Side-chain swaps in a minibinder against a Clostridium DUF4183 protein

The starting design was a 91-residue helical minibinder that lay across the β-strands of a DUF4183 domain-containing protein from Clostridium.

Target: MSKICNMAMLGDQCDSANIDTNRCCRLFIRKFSFFEGEGAGNCGEDILPRAGNDIGFSIVFGNYGEVPYNPGNNPTVRDRLVVPSGLSLRVEDLSRESGYELYSQELGRALVVGDVLTSGTYNFTVTKGGKNNFIIGPNSVVGISMLFRIL

Starting design: MDPLDELINIIRAYRKSGGDKKLLTKNLDEWAEKNKGKKEEATKNLRAVVQFIKDMARKIDKPEEYKKLLKIIEKFAKKYGMEEAMEDYDN

Structure prediction before any mutation:
Amino acid sequence: MSKICNMAMLGDQCDSANIDTNRCCRLFIRKFSFFEGEGAGNCGEDILPRAGNDIGFSIVFGNYGEVPYNPGNNPTVRDRLVVPSGLSLRVEDLSRESGYELYSQELGRALVVGDVLTSGTYNFTVTKGGKNNFIIGPNSVVGISMLFRIL
Amino acid sequence: MDPLDELINIIRAYRKSGGDKKLLTKNLDEWAEKNKGKKEEATKNLRAVVQFIKDMARKIDKPEEYKKLLKIIEKFAKKYGMEEAMEDYDN
């Protein structure tokens, strides 16, 4: 029972009030990007990225709740990167807490600095200590940043 | 709105304004006040954004604008007791 219920009665009339005692996970995930020429123009306009320029992505996820999230047998966090035809991206940096990696189904291993991603779709799972079904603890925020150079 | 989304919007507004430092400082102060009851998670959200900005500042041709942004954020973090947000991930 997740509610403390109190009901008052007068004859055949009644009224009740409830206090919710549920504690739950409150999951979130966000992705954002920056690129080298963003806002760099004379009036704060963008300078569109081209070969030789850097672009970045960040995945931020977590649990604002008091109850841990257990994904069971499912991957905890998945990510998908599409590299358009005619482009390649070289991994210039990966910034994350120790033990977190981006495992690529296409590469069959974790992404590392220096990897070149040719055109195509890359399906990542985040792993923690080598496991893709890690628990997201309460009051947790995890960031993983990827920096690429357009080739 | 999610605190991380609000923070991202604040950074984007600063960049779109051509680097309006007064706008950035005002919006960060308001964000900190909104999140004062949840400072630990707000600090972790800020840390994720700071790390991304540091990566860009380290790797791109014109890092000065990102370095200016980081200096403002560092002052903000000190003001609100969120200094941990400026710490690098240990990779």
């Amino acid at each position: 029972m997740s509610k403390i219920c109190n009901m008052a009665m007068l004859g055949d009339q009644c009224d009740s009030a409830n206090i919710d005692t549920n504690r739950c996970c409150r999951l979130f995930i966000r992705k954002f990007s920056f690129f080298e020429g963003e806002g760099a123009g004379n009036c704060g306009e963008d300078i569109l990225p081209r070969a030789g320029n850097d672009i970045g992505f960040s995945i931020v996820f977590g649990n604002y709740g008091e109850v841990p999230y257990n994904p069971g047998n499912n991957p905890t966090v998945r990510d998908r990167l599409v590299v358009p035809s005619g482009l390649s991206l070289r991994v210039e940096d990966l910034s994350r807490e120790s033990g977190y990696e981006l495992y690529s189904q296409e590469l069959g291993r974790a992404l590392v600095v220096g990897d070149v991603l040719t055109s195509g779709t890359y399906n990542f799972t985040v792993t923690k200590g080598g496991k893709n079904n890690f628990i997201i603890g309460p009051n947790s925020v995890v960031g993983i940043s990827m920096l690429f150079r357009i080739l | 709105m999610d605190p991380l989304d609000e923070l991202i919007n604040i950074i984007r507004a600063y960049r779109k304004s051509g680097g309006d430092k007064k706008l950035l400082t005002k919006n960060l102060d308001e964000w900190a006040e909104k999140n004062k009851g949840k400072k630990e998670e707000a600090t972790k959200n800020l840390r994720a954004v700071v790390q991304f900005i540091k990566d860009m500042a380290r790797k791109i041709d014109k890092p000065e604008e990102y370095k200016k942004l980081l200096k403002i954020i560092e002052k903000f973090a000190k003001k609100y007791g969120m200094e941990e947000a400026m710490e690098d991930y240990d990779n």

The binder's third helix supplied most of the interface, while its first helix reached target Arg30, Phe32 and Phe34, and its tail rested near target Glu97. All structures and outcomes described here were computed, not measured. Each variant was compared with its parent sequence, the best design up to that point.

1. Gln51 to Ser, Phe52 to Ile and Tyr89 to Asp were combined. Gln51 had touched target Ser95, Phe52 the strands around Phe32 and Gly56, and Tyr89 the stretch from Ser95 to Glu97. The calculation strongly disfavored the variant and could not place it reliably. Smaller side chains probably sacrificed packing, but no single swap could be blamed.

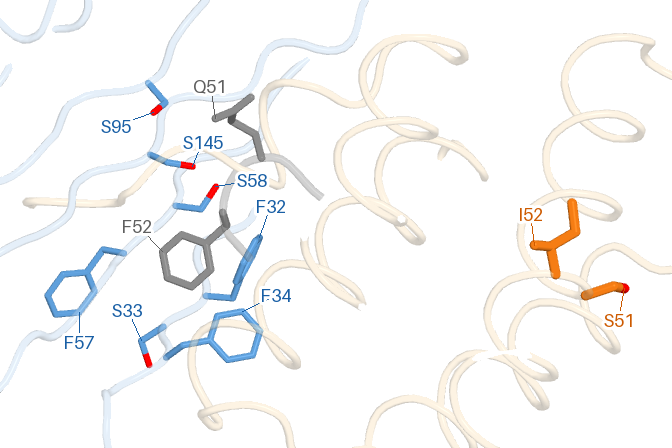
Phe52 to Ile and Gln51 to Ser near target Phe32, Phe34 and Ser95, with old side chains gray, new ones orange and target residues blue. Throughout, dashed lines are the polar contacts of just the one model drawn; the text counts only contacts that most of the models share.

2. Asp5 to Arg reversed a first-helix charge that had formed a salt bridge with target Arg30. By the model, binding became far less likely. No dependable pose emerged, plausibly because attraction to Arg30 had become repulsion.

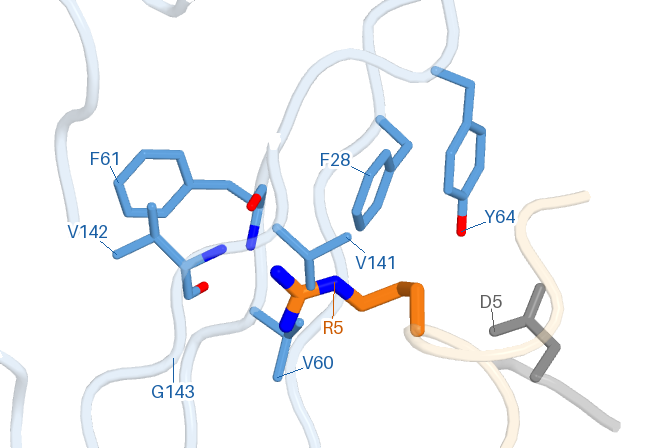
Asp5 to Arg, with target Phe28, Val60 and Tyr64.

3. Asn45 to Met, Gln51 to Arg and Ile60 to Gly came together. Asn45 had hydrogen-bonded to target Tyr64, Gln51 had met Ser95, and Ile60 had leaned from a loop against Glu36 and Asp54. The variant was disfavored by the calculation, and its placement was uncertain. Losing the hydrogen bond or the loop packing may have contributed.

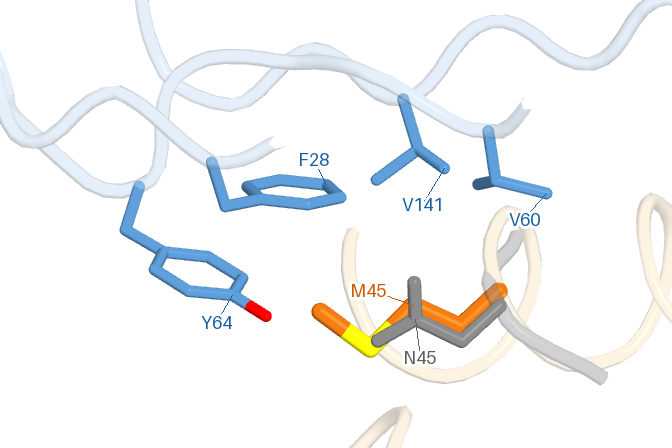
Asn45 to Met, with target Val60, Tyr64 and Val141.

4. Tyr89 to Val replaced the tail's aromatic ring, which had covered target Ser95, Arg96, Glu97 and Gly143. The model judged the variant less likely to bind and gave no trustworthy arrangement. Valine was probably too small to span that patch.

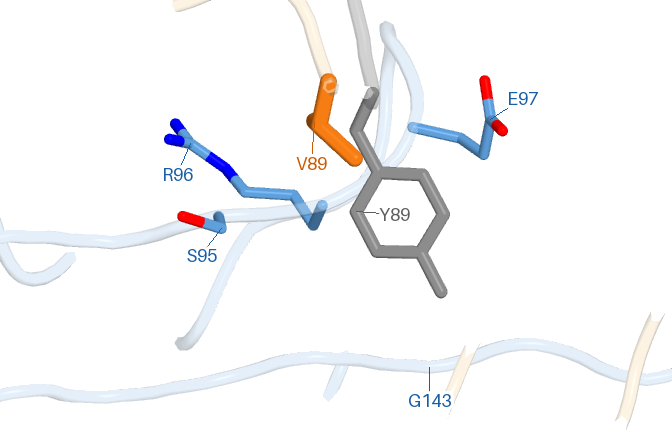
Tyr89 to Val, with target Ser95, Arg96, Glu97 and Gly143.

5. Asp5 to Glu was joined by Ile8 to Val and Lys38 to Tyr. Asp5 had paired with target Arg30, Ile8 had touched Phe32, and Lys38 had sat in a loop near the like-charged Arg26. The combination was heavily disfavored by the calculation. Its contacts could not be established, but any relief of repulsion was apparently outweighed.

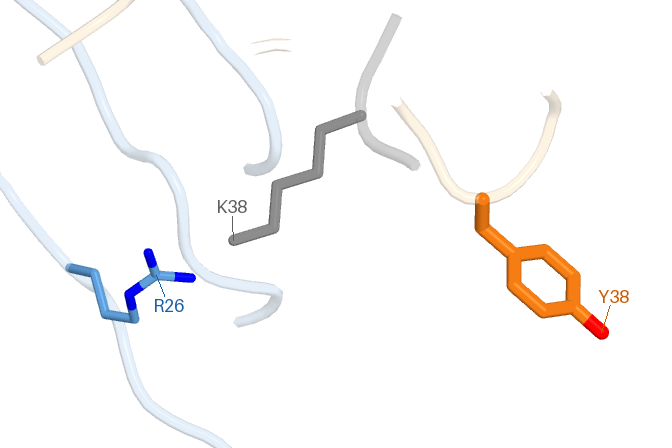
Lys38 to Tyr, with target Arg26.

6. Pro3 to Thr altered the start of the first helix, where proline had only grazed target Tyr64. The prediction was essentially unchanged, and the swap was not kept. Threonine found no lasting partner, suggesting a peripheral position. Elsewhere, like-charge approaches to target Arg26 and Glu97 disappeared, as did binder Tyr89's contact with target Ser95.

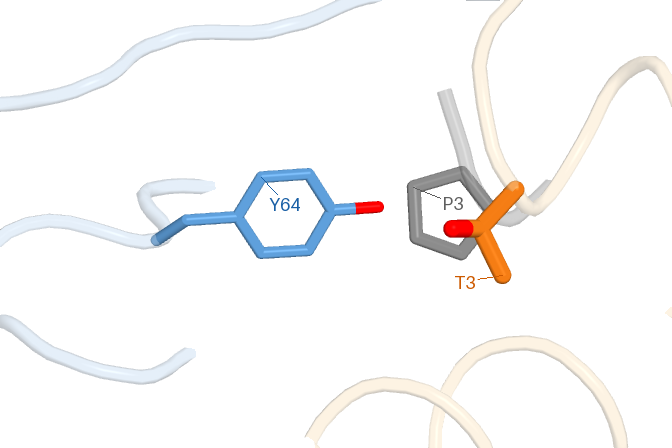
Pro3 to Thr, with target Tyr64.

7. Asp5 to Glu, alone, lengthened the partner of target Arg30 by one carbon. The variant was far less likely to bind, by the model, and had no well-defined pose. Since both glutamate and arginine fared badly, the site seemed to need aspartate's short reach, with negative charge alone insufficient.

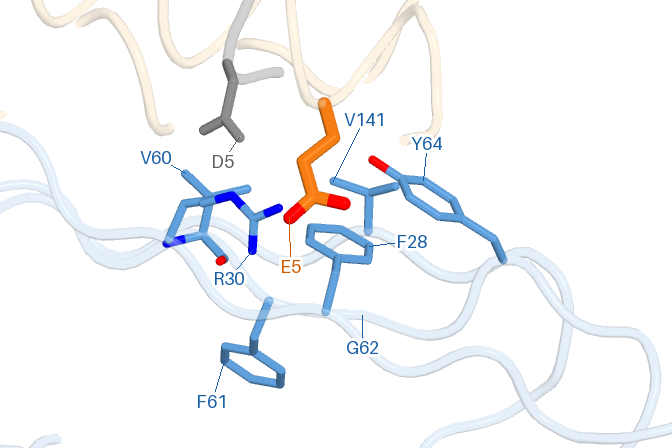
Asp5 to Glu, with target Phe28, Arg30 and Tyr64.

8. Tyr89 to Leu put a branched hydrocarbon in place of the ring lying over target Ser95 to Glu97 and Gly143. The calculation disfavored it, leaving the pose unresolved. Taken with valine, this suggested that hydrophobicity could not replace tyrosine's flat ring or its length.

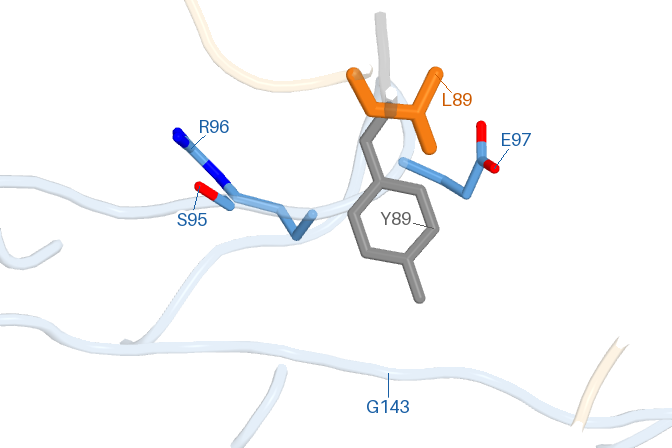
Tyr89 to Leu, with target Ser95, Arg96, Glu97 and Gly143.

9. Arg58 to Glu reversed a third-helix charge that had formed a salt bridge with target Asp93. The calculation was about neutral, so the parent sequence stayed. Glu58 made no persistent contact, binder Arg15 left target Phe34, and binder Lys16 paired with target Asp46. The original bridge was perhaps dispensable, or offset by the new one.

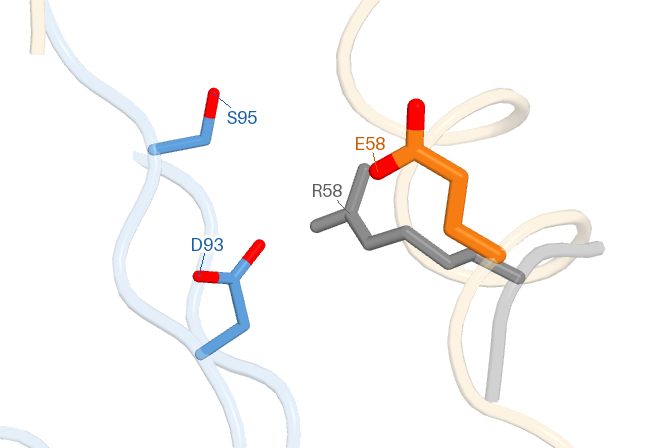
Arg58 to Glu, with target Asp93 and Ser95.

10. Arg15 to Asp changed a first-helix residue that had lain against target Phe34 and Glu38, hydrogen-bonding to the latter's backbone. Predicted binding became less likely, with no reliable placement. A short acid would presumably lose that reach and repel Glu38.

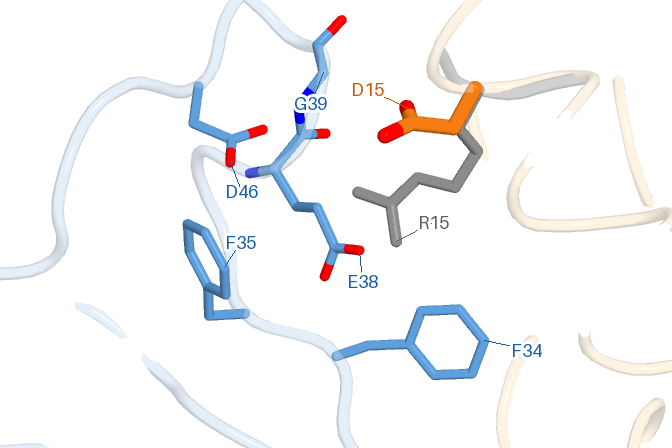
Arg15 to Asp, with target Phe34, Glu38 and Asp46.

11. Leu4 to Tyr enlarged a first-helix side chain nestled against target Arg30 and Val60. This variant was strongly disfavored by the calculation. No credible complex was available to explain why, although the ring may have been too bulky for the space.

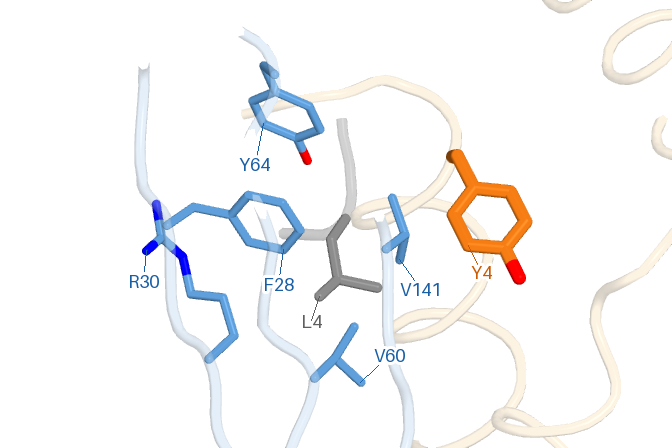
Leu4 to Tyr, with target Phe28, Arg30 and Val60.

12. Glu41 to Ile replaced a third-helix acid that had rested on target Tyr64. The calculation favored the variant, which became the parent sequence. Ile41 kept the Tyr64 contact and added target Asn139, although binder Arg15 lost its hydrogen bond to target Glu38. A nonpolar side chain probably suited the aromatic neighbor better than a charge had.

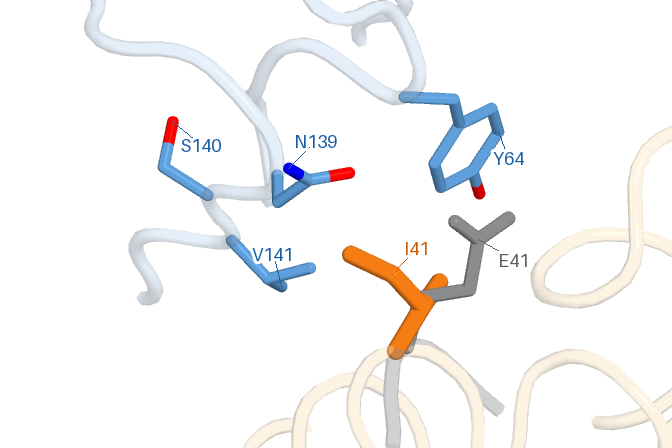
Glu41 to Ile, with target Tyr64 and Asn139.

13. Phe52 to His exchanged the third-helix ring that had sat on target Phe32 to Phe34 and Gly56 to Ser58. By the model, the variant was far more likely to bind, and it was carried forward. Histidine retained most of the packing and hydrogen-bonded to Ser58, probably satisfying a polar group that phenylalanine could only cover. Binder Arg12 also gained a hydrogen bond to the backbone of target Ser33 and a salt bridge with Glu38.

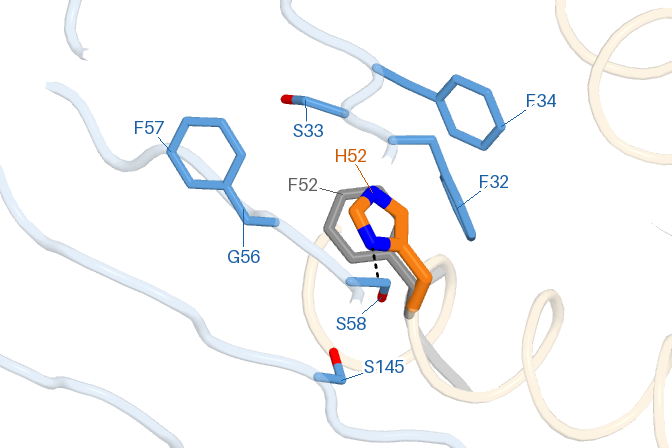
Phe52 to His, with target Phe32, Phe34 and Ser58.

14. Arg12 to Lys shortened the first-helix residue that engaged target Ser33, Phe34 and Glu38. The swap was disfavored by the calculation and set aside. Lysine kept only the Phe34 contact, suggesting that in this setting its amine could not stand in for arginine's broader charged group. Binder Asp61 also lost a hydrogen bond to target Asn53.

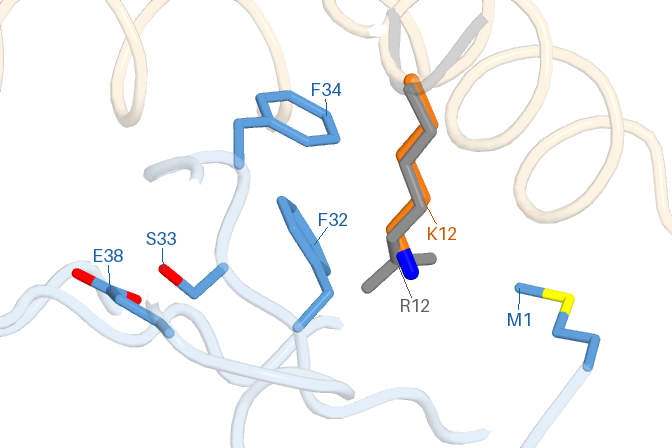
Arg12 to Lys, with target Ser33, Phe34 and Glu38.

15. Arg12 to Lys was combined with Asp55 to Met and Asp61 to Lys. Arg12 had held target Ser33, Phe34 and Glu38. Asp55, in the third helix, had hydrogen-bonded to target Ser95 and Ser145 but lay near the like-charged Asp93. Asp61, in a loop, had bonded to target Asn53 and the Asp54 backbone while close to the charges of Glu36 and Asp54. The calculation favored this variant, and all three swaps were kept. Met55 settled against target Asp93, Ser145, Met146 and Leu147, and Lys61 made a backbone hydrogen bond to Glu36. Lys12 now preserved arginine's contacts. Removing acids from an acidic surface plausibly helped, but neither of those swaps was tested alone.

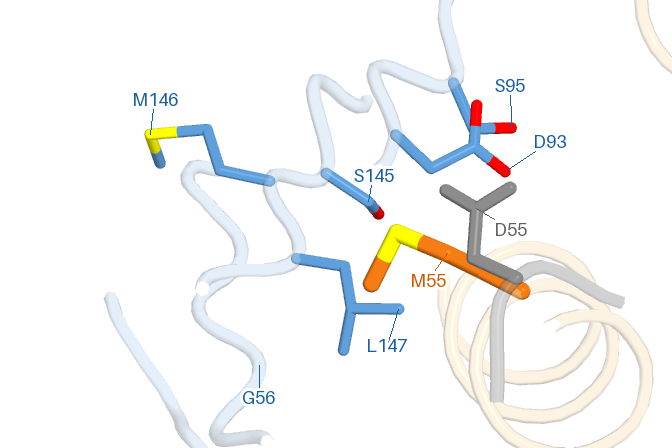
Asp55 to Met, with target Asp93, Ser145, Met146 and Leu147.

The best design carried Lys12, Ile41, His52, Met55 and Lys61. It was strongly favored over the starting design by the calculation, and its interface was predicted with confidence.

Final design: MDPLDELINIIKAYRKSGGDKKLLTKNLDEWAEKNKGKKEIATKNLRAVVQHIKMMARKIKKPEEYKKLLKIIEKFAKKYGMEEAMEDYDN

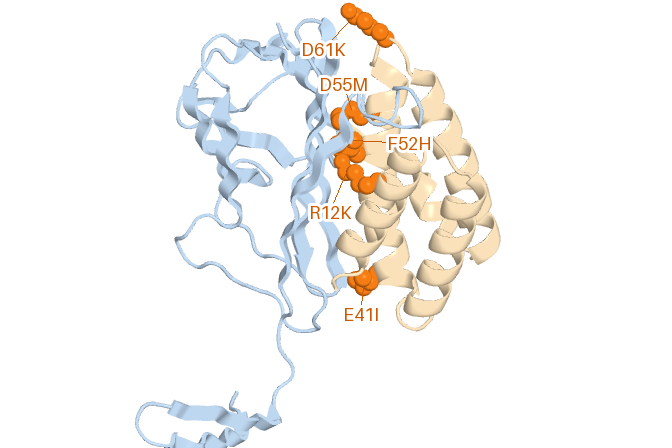
The final complex, with the target pale blue, the binder pale orange and side chains that differ from the start as orange spheres.

Against this target, the predictions favored a third helix with a hydrogen-bonding ring at binder position 52, facing target Ser58, and a nonpolar residue at 41, beside target Tyr64. In the first helix they preferred leucine at 4 and aspartate at 5 against target Arg30, and positive residues at 12 and 15 near target Glu38. Lysine at 12 was favored only alongside methionine at 55 and lysine at 61, a combination that removed acids near target Asp93, Glu36 and Asp54. The tail did best with tyrosine at 89. The predictions argued against a bulky ring at 4, a longer or positive side chain at 5, an acid at 15 and smaller aliphatic residues at 89.